# Tuning a nanobody against a bacterial DUF4286 protein

The target is a bacterial protein containing DUF4286, a domain of unknown function. The binding site spans two kinds of surface: a helical stretch that mixes hydrophobic side chains with glutamates, and neighboring beta strands rich in aromatic residues.

Target sequence: MILFNTTFNLDTAVEAAWLQWARDVYFTLALDSGYVHKHHLMKLRYEDENNGSTYSLQLFFEKDTHLEKFLVEYEFKAMEELSMRFGANAVYFQTMLDVVI

Starting nanobody sequence: QVQLQESGGGLVQAGGSLRLSCTTSGFSNGIRIGSWFRQAPGEEREFVGAINLGSGSTDYADSVKGRFTISRDNAKNTFYLQMNSLKTEDTAVYYCAAILYISINVRNEKEYAYWGQGTQVTVSS

Predicted starting complex, target first:
Amino acid sequence: MILFNTTFNLDTAVEAAWLQWARDVYFTLALDSGYVHKHHLMKLRYEDENNGSTYSLQLFFEKDTHLEKFLVEYEFKAMEELSMRFGANAVYFQTMLDVVI
Amino acid sequence: QVQLQESGGGLVQAGGSLRLSCTTSGFSNGIRIGSWFRQAPGEEREFVGAINLGSGSTDYADSVKGRFTISRDNAKNTFYLQMNSLKTEDTAVYYCAAILYISINVRNEKEYAYWGQGTQVTVSS
Repeated sequence: MILFNTTFNLDTAVEAAWLQWARDVYFTLALDSGYVHKHHLMKLRYEDENNGSTYSLQLFFEKDTHLEKFLVEYEFKAMEELSMRFGANAVYFQTMLDVVI
Repeated sequence: QVQLQESGGGLVQAGGSLRLSCTTSGFSNGIRIGSWFRQAPGEEREFVGAINLGSGSTDYADSVKGRFTISRDNAKNTFYLQMNSLKTEDTAVYYCAAILYISINVRNEKEYAYWGQGTQVTVSS
């Protein structure tokens, strides 16, 4: 089991629009792909307003091949829309984690 | 499937300059990080530098800072390594590599699923 984690830092002014994008675009594409085992969206509980809002967008994959196909076929489309809509107001980085337990 | 091909390698004298190209195909728009690695005979492969193909932000190994520059031409699905003030210790096979996500660990070759075949750079004294 692999966790593909995207850590977003958002300007607070775009947070509501970003949440709509995450639900309606990103997770919709993820679920429609059939490659994603499960998903979570989590918010950093304690954060100063001047640091924006931080979210962990989590996709779980059973196989490396499912994750690769998702990246090639689906994820690109959602992230292009992200860039066009939010630009520098939604910055992120991504990590791959093995589920140990 | 993502494919990468290096070009522009060759023989150059010390103090000279050379530009390498990495042309991508097969799903070039999905590539987020482009990188250069090099391997001298009998050595482990080492990180040279990386570029975020969206933002243009770069990261360089200390051994090449100030001499090497990475750039991109997204319209041509190509990123470049400009090598100036070349030294004999820069002699190696140079590889381009790619990541389809915004990794925080671009210096680690294990992050890269896609590699070119390599191009030889030889710096003579």

All structures and binding effects described here are inferred by computation, not observed in an experiment. Residues are numbered sequentially along each chain, without an antibody numbering scheme.

The target's helical surface comprises Glu68, Leu71, Val72, Glu73, Glu75, Phe76 and Met79, while its strands contribute Phe4 and the run from Tyr92 to Met96. The 125-residue nanobody meets them with two loops, CDR1 and CDR3. Each variant is built from and compared with the current lead, the best design up to that point.

## 1. What does p.Ile102Leu do in CDR3?

Prediction: Binding is expected to weaken sharply, so the starting design remains the current lead.

The binder's Ile102 rests against target Tyr92 and Phe93, while its backbone hydrogen-bonds to target Gln94. With leucine, no reliable bound arrangement emerges. The two side chains match in size and are both hydrophobic, which suggests that leucine's shape fits poorly here.

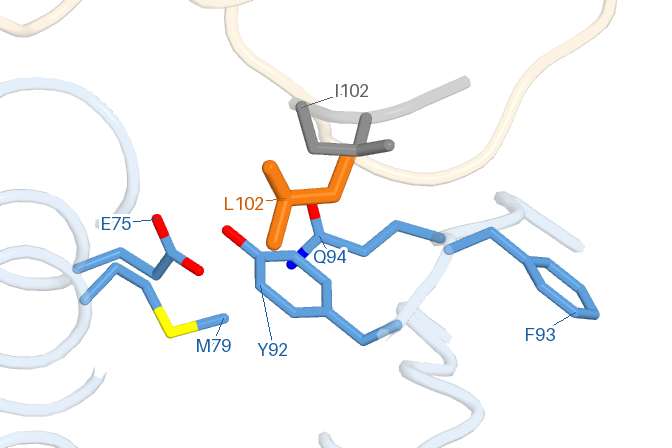
The p.Ile102Leu variant is overlaid on the earlier pose near target Tyr92, Phe93 and Gln94, with the old side chain gray, the new one orange and target residues blue. Here and below, any dashes link polar atoms that lie close in one sampled model; only those that persist from model to model count as bonds in the text.

## 2. How do p.Arg32Leu and p.Ser103His fare together?

Prediction: The pair greatly reduces predicted binding, and neither mutation is kept.

In the current lead, CDR1's Arg32 lies against target Phe76, and CDR3's Ser103 only grazes target Gln94. The variant cannot be placed confidently on the target. Either losing arginine's reach or adding a bulky histidine could be responsible, and this variant alone cannot separate them.

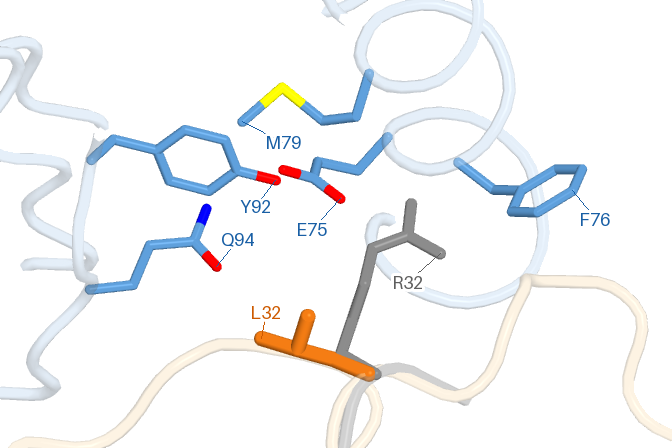
The p.Arg32Leu mutation is superimposed on the earlier pose near target Phe76, Met79 and Tyr92.

## 3. What about p.Arg32Asn with p.Ile104Glu?

Prediction: Modelled binding is much weaker, and the current lead stands.

Asparagine shortens the binder side chain that reaches target Phe76. Glutamate puts a charge where the binder's Ile104 meets target Phe93 and Thr95, and burying a charge without a partner is usually costly. Both are plausible causes, but there is no dependable complex in which to check them.

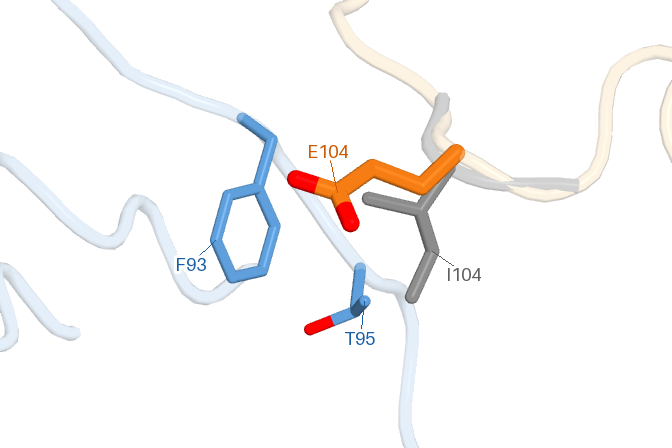
An overlay on the earlier pose shows p.Ile104Glu beside target Phe93 and Thr95.

## 4. What happens with p.Asn29Asp in CDR1?

Prediction: This mutation is predicted to strengthen binding, and the variant becomes the current lead.

The binder's Asn29 makes only glancing contact with target Phe76 and Glu80, whereas Asp29 settles against Phe76. Closer packing may explain the gain. The contacts do not reveal why a negative charge would encourage it, particularly with a glutamate nearby.

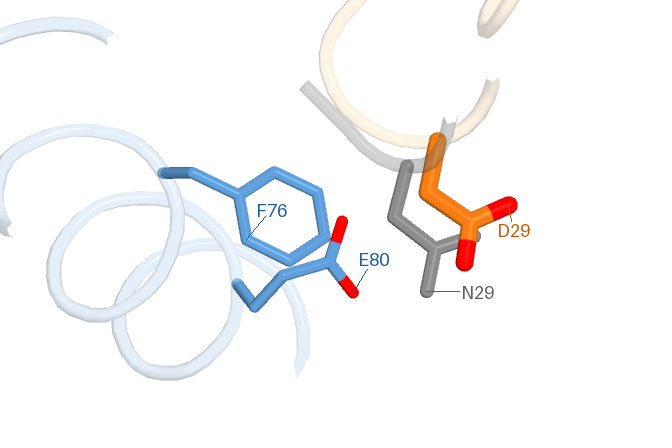
The p.Asn29Asp mutation is shown with target Phe76 and Glu80.

## 5. How does p.Tyr101Thr affect the design?

Prediction: Computed binding falls steeply, so tyrosine stays.

The binder's Tyr101 spans target Phe4, Gln94 and Met96, a patch well suited to a broad aromatic ring. The threonine variant yields no trustworthy bound structure. Its small side chain probably leaves much of that patch uncovered.

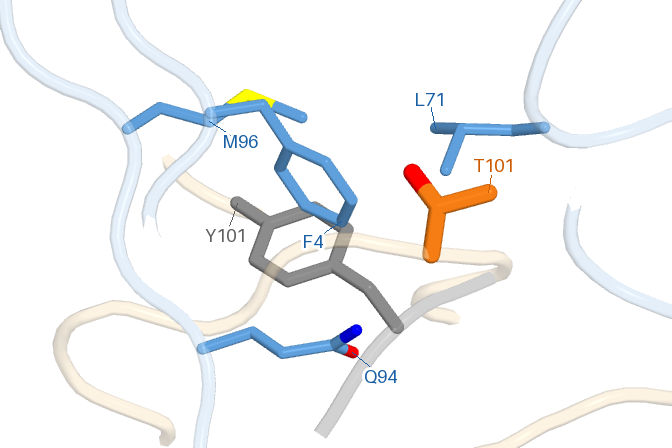
The p.Tyr101Thr variant is laid onto the earlier pose among target Phe4, Leu71, Gln94 and Met96.

## 6. What does p.Arg32Leu do alone?

Prediction: Predicted binding is greatly reduced, and arginine is retained.

The binder's Arg32 contacts target Phe76 in the current lead, but with leucine the whole complex becomes uncertain. Arginine's long chain and flat, charged tip can interact favorably with aromatic rings in ways leucine may not reproduce. This mutation could be enough to account for variant 2, although that does not show p.Ser103His to be harmless.

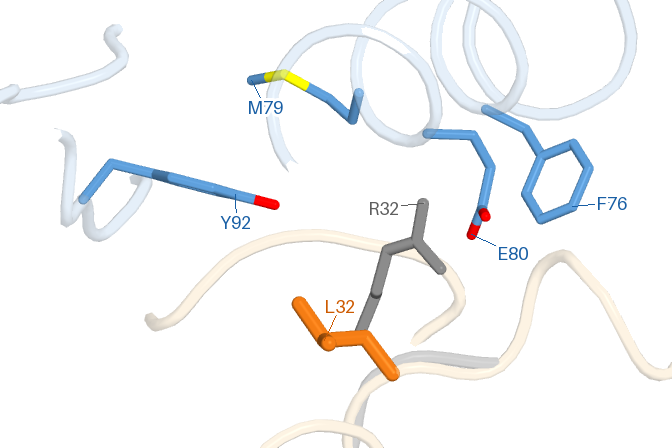
The p.Arg32Leu variant is overlaid on the earlier pose with target Phe76, Met79, Glu80 and Tyr92.

## 7. What follows from p.Leu53Val in CDR2?

Prediction: The variant is predicted to weaken binding severely and is set aside.

The binder's Leu53 has no consistent contact with the target, yet valine leaves the nanobody without a convincing placement. Direct contacts do not explain this. One possibility is that leucine supports the shape of neighboring loops.

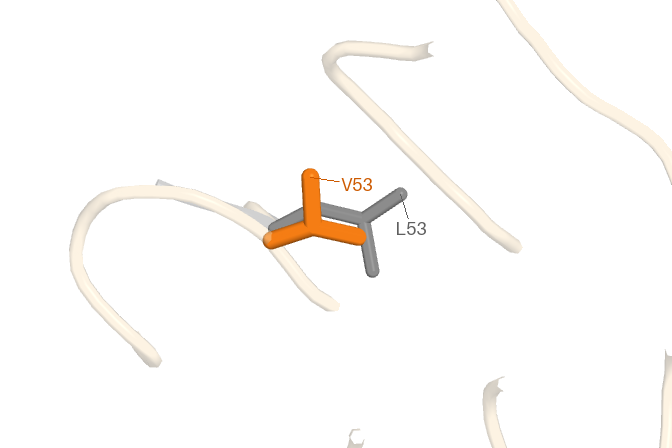
The p.Leu53Val variant is placed on the earlier pose, with no target residue near enough to draw.

## 8. What is the effect of p.Ile102Pro?

Prediction: A large loss of binding is computed, and isoleucine remains.

The binder's Ile102 combines packing against target Tyr92 and Phe93 with backbone hydrogen bonds to Gln94. Proline has no backbone NH to donate and restricts the chain's geometry, so it may disrupt this pairing. The variant's own contacts cannot be assigned reliably.

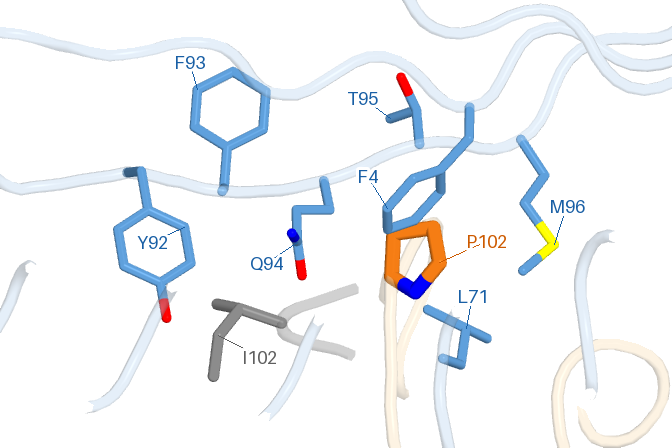
An overlay on the earlier pose shows p.Ile102Pro beside the target strand from Tyr92 to Met96.

## 9. How does p.Asp29Lys combine with p.Ile104Pro?

Prediction: Predicted binding is improved, and both mutations enter the current lead.

The binder's Lys29 keeps the contact with target Phe76 despite the reversal of charge. Pro104 still sits against target Phe93 and Thr95, though it gives up the backbone hydrogen bond that Ile104 makes to target Gln94 in the preceding lead. Elsewhere, the binder's Arg32 trades its Phe76 contact for a hydrogen bond to target Tyr92, and its Leu100 picks up contact with target Leu71.

Proline may stiffen CDR3 in a useful shape, or lysine's long chain may suit the aromatic surface. Since they arrive together, neither can take the credit.

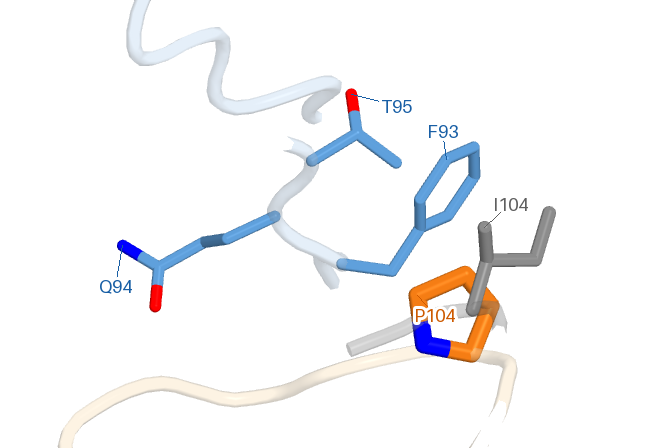
The p.Ile104Pro mutation appears with target Phe93, Gln94 and Thr95.

## 10. What does p.Ser103Asn change?

Prediction: Expected binding drops a long way, so serine is kept.

The binder's Ser103 merely brushes target Gln94, yet asparagine gives no well-defined complex. So light a contact hardly explains the loss. A small residue may be needed to let its CDR3 neighbors lie along the target strand.

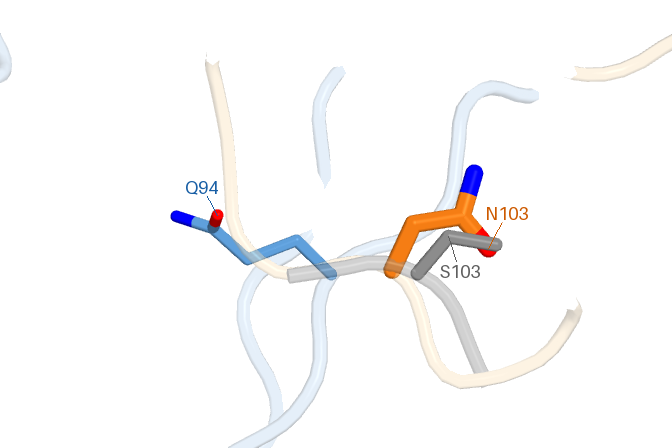
The p.Ser103Asn variant is superimposed on the earlier pose next to target Gln94.

## 11. How does the design respond to p.Phe27Met?

Prediction: Methionine is predicted to strengthen binding and is carried forward.

The binder's Phe27 leans on target Val72. Met27 preserves that contact and also reaches target Glu73. A flexible hydrophobic chain may follow the helix surface more easily than a rigid ring.

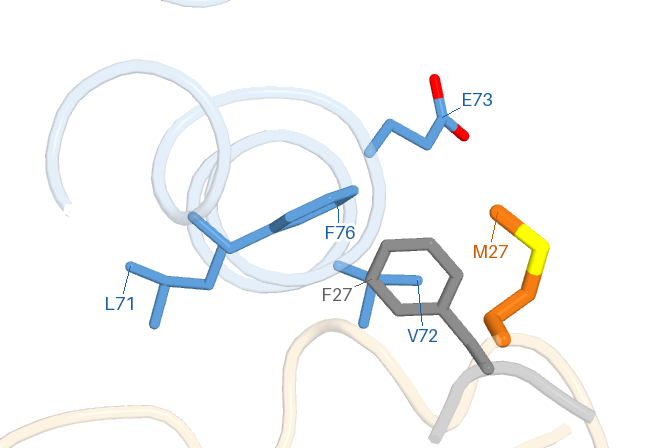
The p.Phe27Met mutation is drawn with target Leu71, Val72, Glu73 and Phe76.

## 12. What happens with p.Lys29Val?

Prediction: Predicted binding is reduced, and the current lead keeps lysine.

Both binder side chains touch target Phe76, so the contacts offer no clear explanation. Given that aspartate and lysine are both accommodated, this position may prefer a water-friendly tip or disfavor branching close to the backbone.

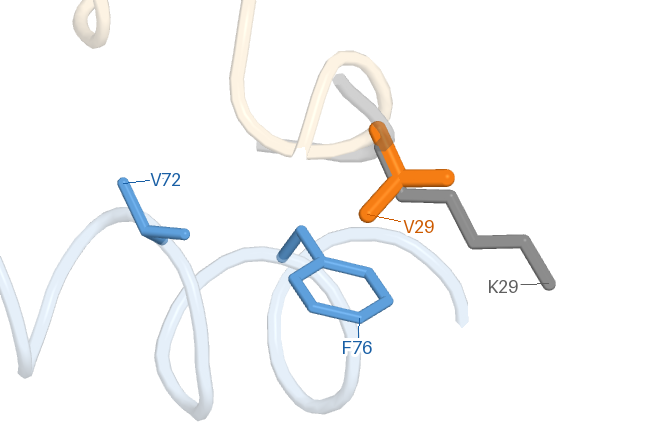
The p.Lys29Val mutation is shown beside target Val72 and Phe76.

## 13. How does p.Ile102Asn compare?

Prediction: Predicted binding is essentially unchanged, and the current lead stays as it is.

The binder's Asn102 retains the packing against target Tyr92 and the backbone hydrogen bonds to target Gln94, and adds a hydrogen bond to the backbone of Tyr92. That bond may just repay the cost of removing a polar group from water. Hydrophobicity is apparently not essential here. Fit and backbone pairing may matter more, though variants 1 and 8 test leucine and proline in earlier leads.

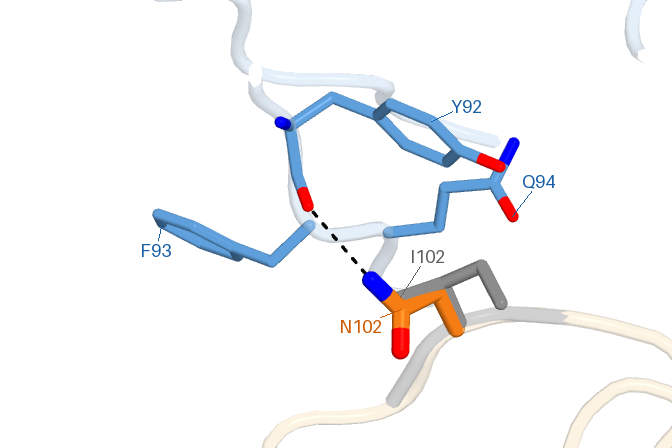
The p.Ile102Asn mutation appears alongside target Tyr92, Phe93 and Gln94.

## 14. What do p.Tyr101Arg and p.Ile102Leu do together?

Prediction: The combination is predicted to weaken binding drastically, and both mutations are dropped.

These binder positions normally cover target Phe4, Tyr92, Gln94 and Met96, but the variant has no credible docked structure. Leucine is already unfavorable by itself in variant 1. Arginine may be a poor match for the largely hydrophobic patch under the binder's Tyr101, but its share of the loss is unknown.

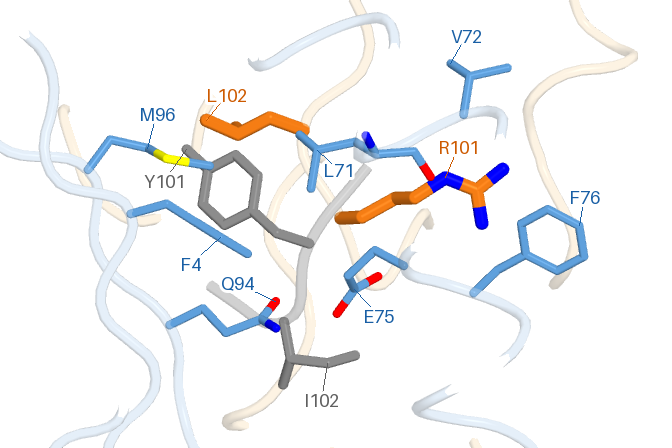
The p.Tyr101Arg and p.Ile102Leu mutations are shown with target residues including Phe4, Leu71, Gln94 and Met96.

## 15. What is the effect of p.Gly30Ala?

Prediction: Computed binding improves, making this variant the current lead.

The binder's Gly30 only skims target Leu71 and Phe76, whereas Ala30 packs against target Val72. The gain comes even though the binder's Met27 loses contact with target Glu73. Alanine's methyl group probably fills a small hydrophobic space and may also make CDR1 less floppy.

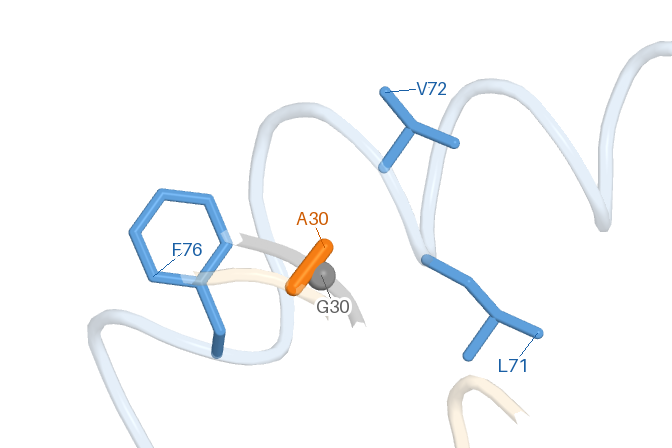
The p.Gly30Ala mutation is drawn with target Leu71, Val72 and Phe76.

## 16. What about p.Met27Val with p.Tyr101Ile?

Prediction: The pair reduces predicted binding and is not adopted.

The binder's Val27 keeps contact with target Val72 and adds Phe76. Its Ile101 retains target Phe4, Gln94 and Met96 and adds Leu71. Touching more residues need not mean fitting better: these shorter, branched side chains may pack less snugly, although the loss cannot be assigned to either one.

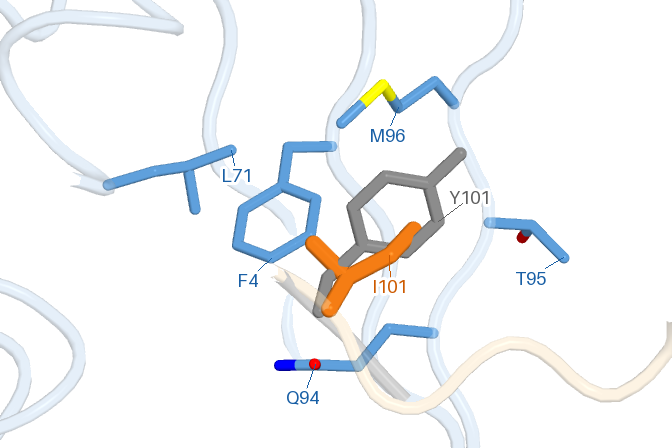
The p.Tyr101Ile mutation is shown among target Phe4, Leu71, Gln94, Thr95 and Met96.

## What does this target want from a binder?

The best design is variant 15, which differs from the start by p.Phe27Met, p.Asn29Lys, p.Gly30Ala and p.Ile104Pro. Its predicted binding is greatly improved over the start, and its interface is modelled with confidence.

Its sequence: QVQLQESGGGLVQAGGSLRLSCTTSGMSKAIRIGSWFRQAPGEEREFVGAINLGSGSTDYADSVKGRFTISRDNAKNTFYLQMNSLKTEDTAVYYCAAILYISPNVRNEKEYAYWGQGTQVTVSS

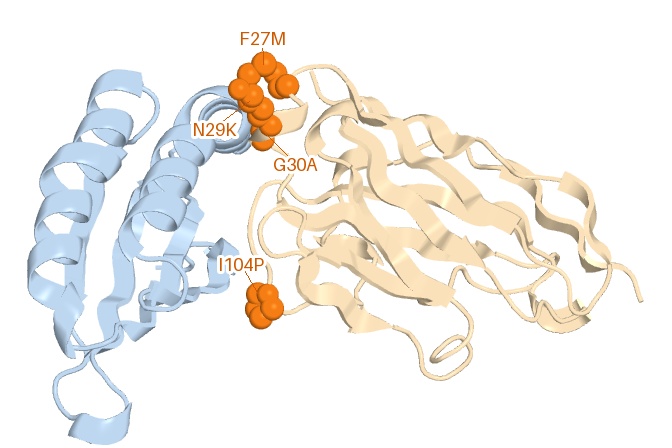
The whole final complex shows the target in pale blue and the binder in pale orange, with side chains that differ from the start as orange spheres.

Along the target's strands, the predictions favor a closely fitted CDR3. The binder's aromatic Tyr101 covers target Phe4, Gln94 and Met96. Binder position 102 takes isoleucine or asparagine, packing against target Tyr92 with its backbone bonded to Gln94. A small serine follows at 103, and a nonpolar residue at 104, proline in the best design, meets target Phe93 and Thr95.

On the helical side, the predictions favor a flexible Met27 and a compact Ala30 against target Val72, with a charged residue such as Lys29 beside target Phe76. The binder's Leu100 contacts target Leu71 and Val72, and its Tyr114 hydrogen-bonds to target Glu68, though no variant tests either position.

The predictions argue against giving the binder valine at 29, threonine at 101, leucine or proline at 102, or asparagine at 103. They also favor keeping its Arg32 and Leu53: neither is among the main contacts of the best design, yet a single substitution at either greatly reduces predicted binding in an earlier lead.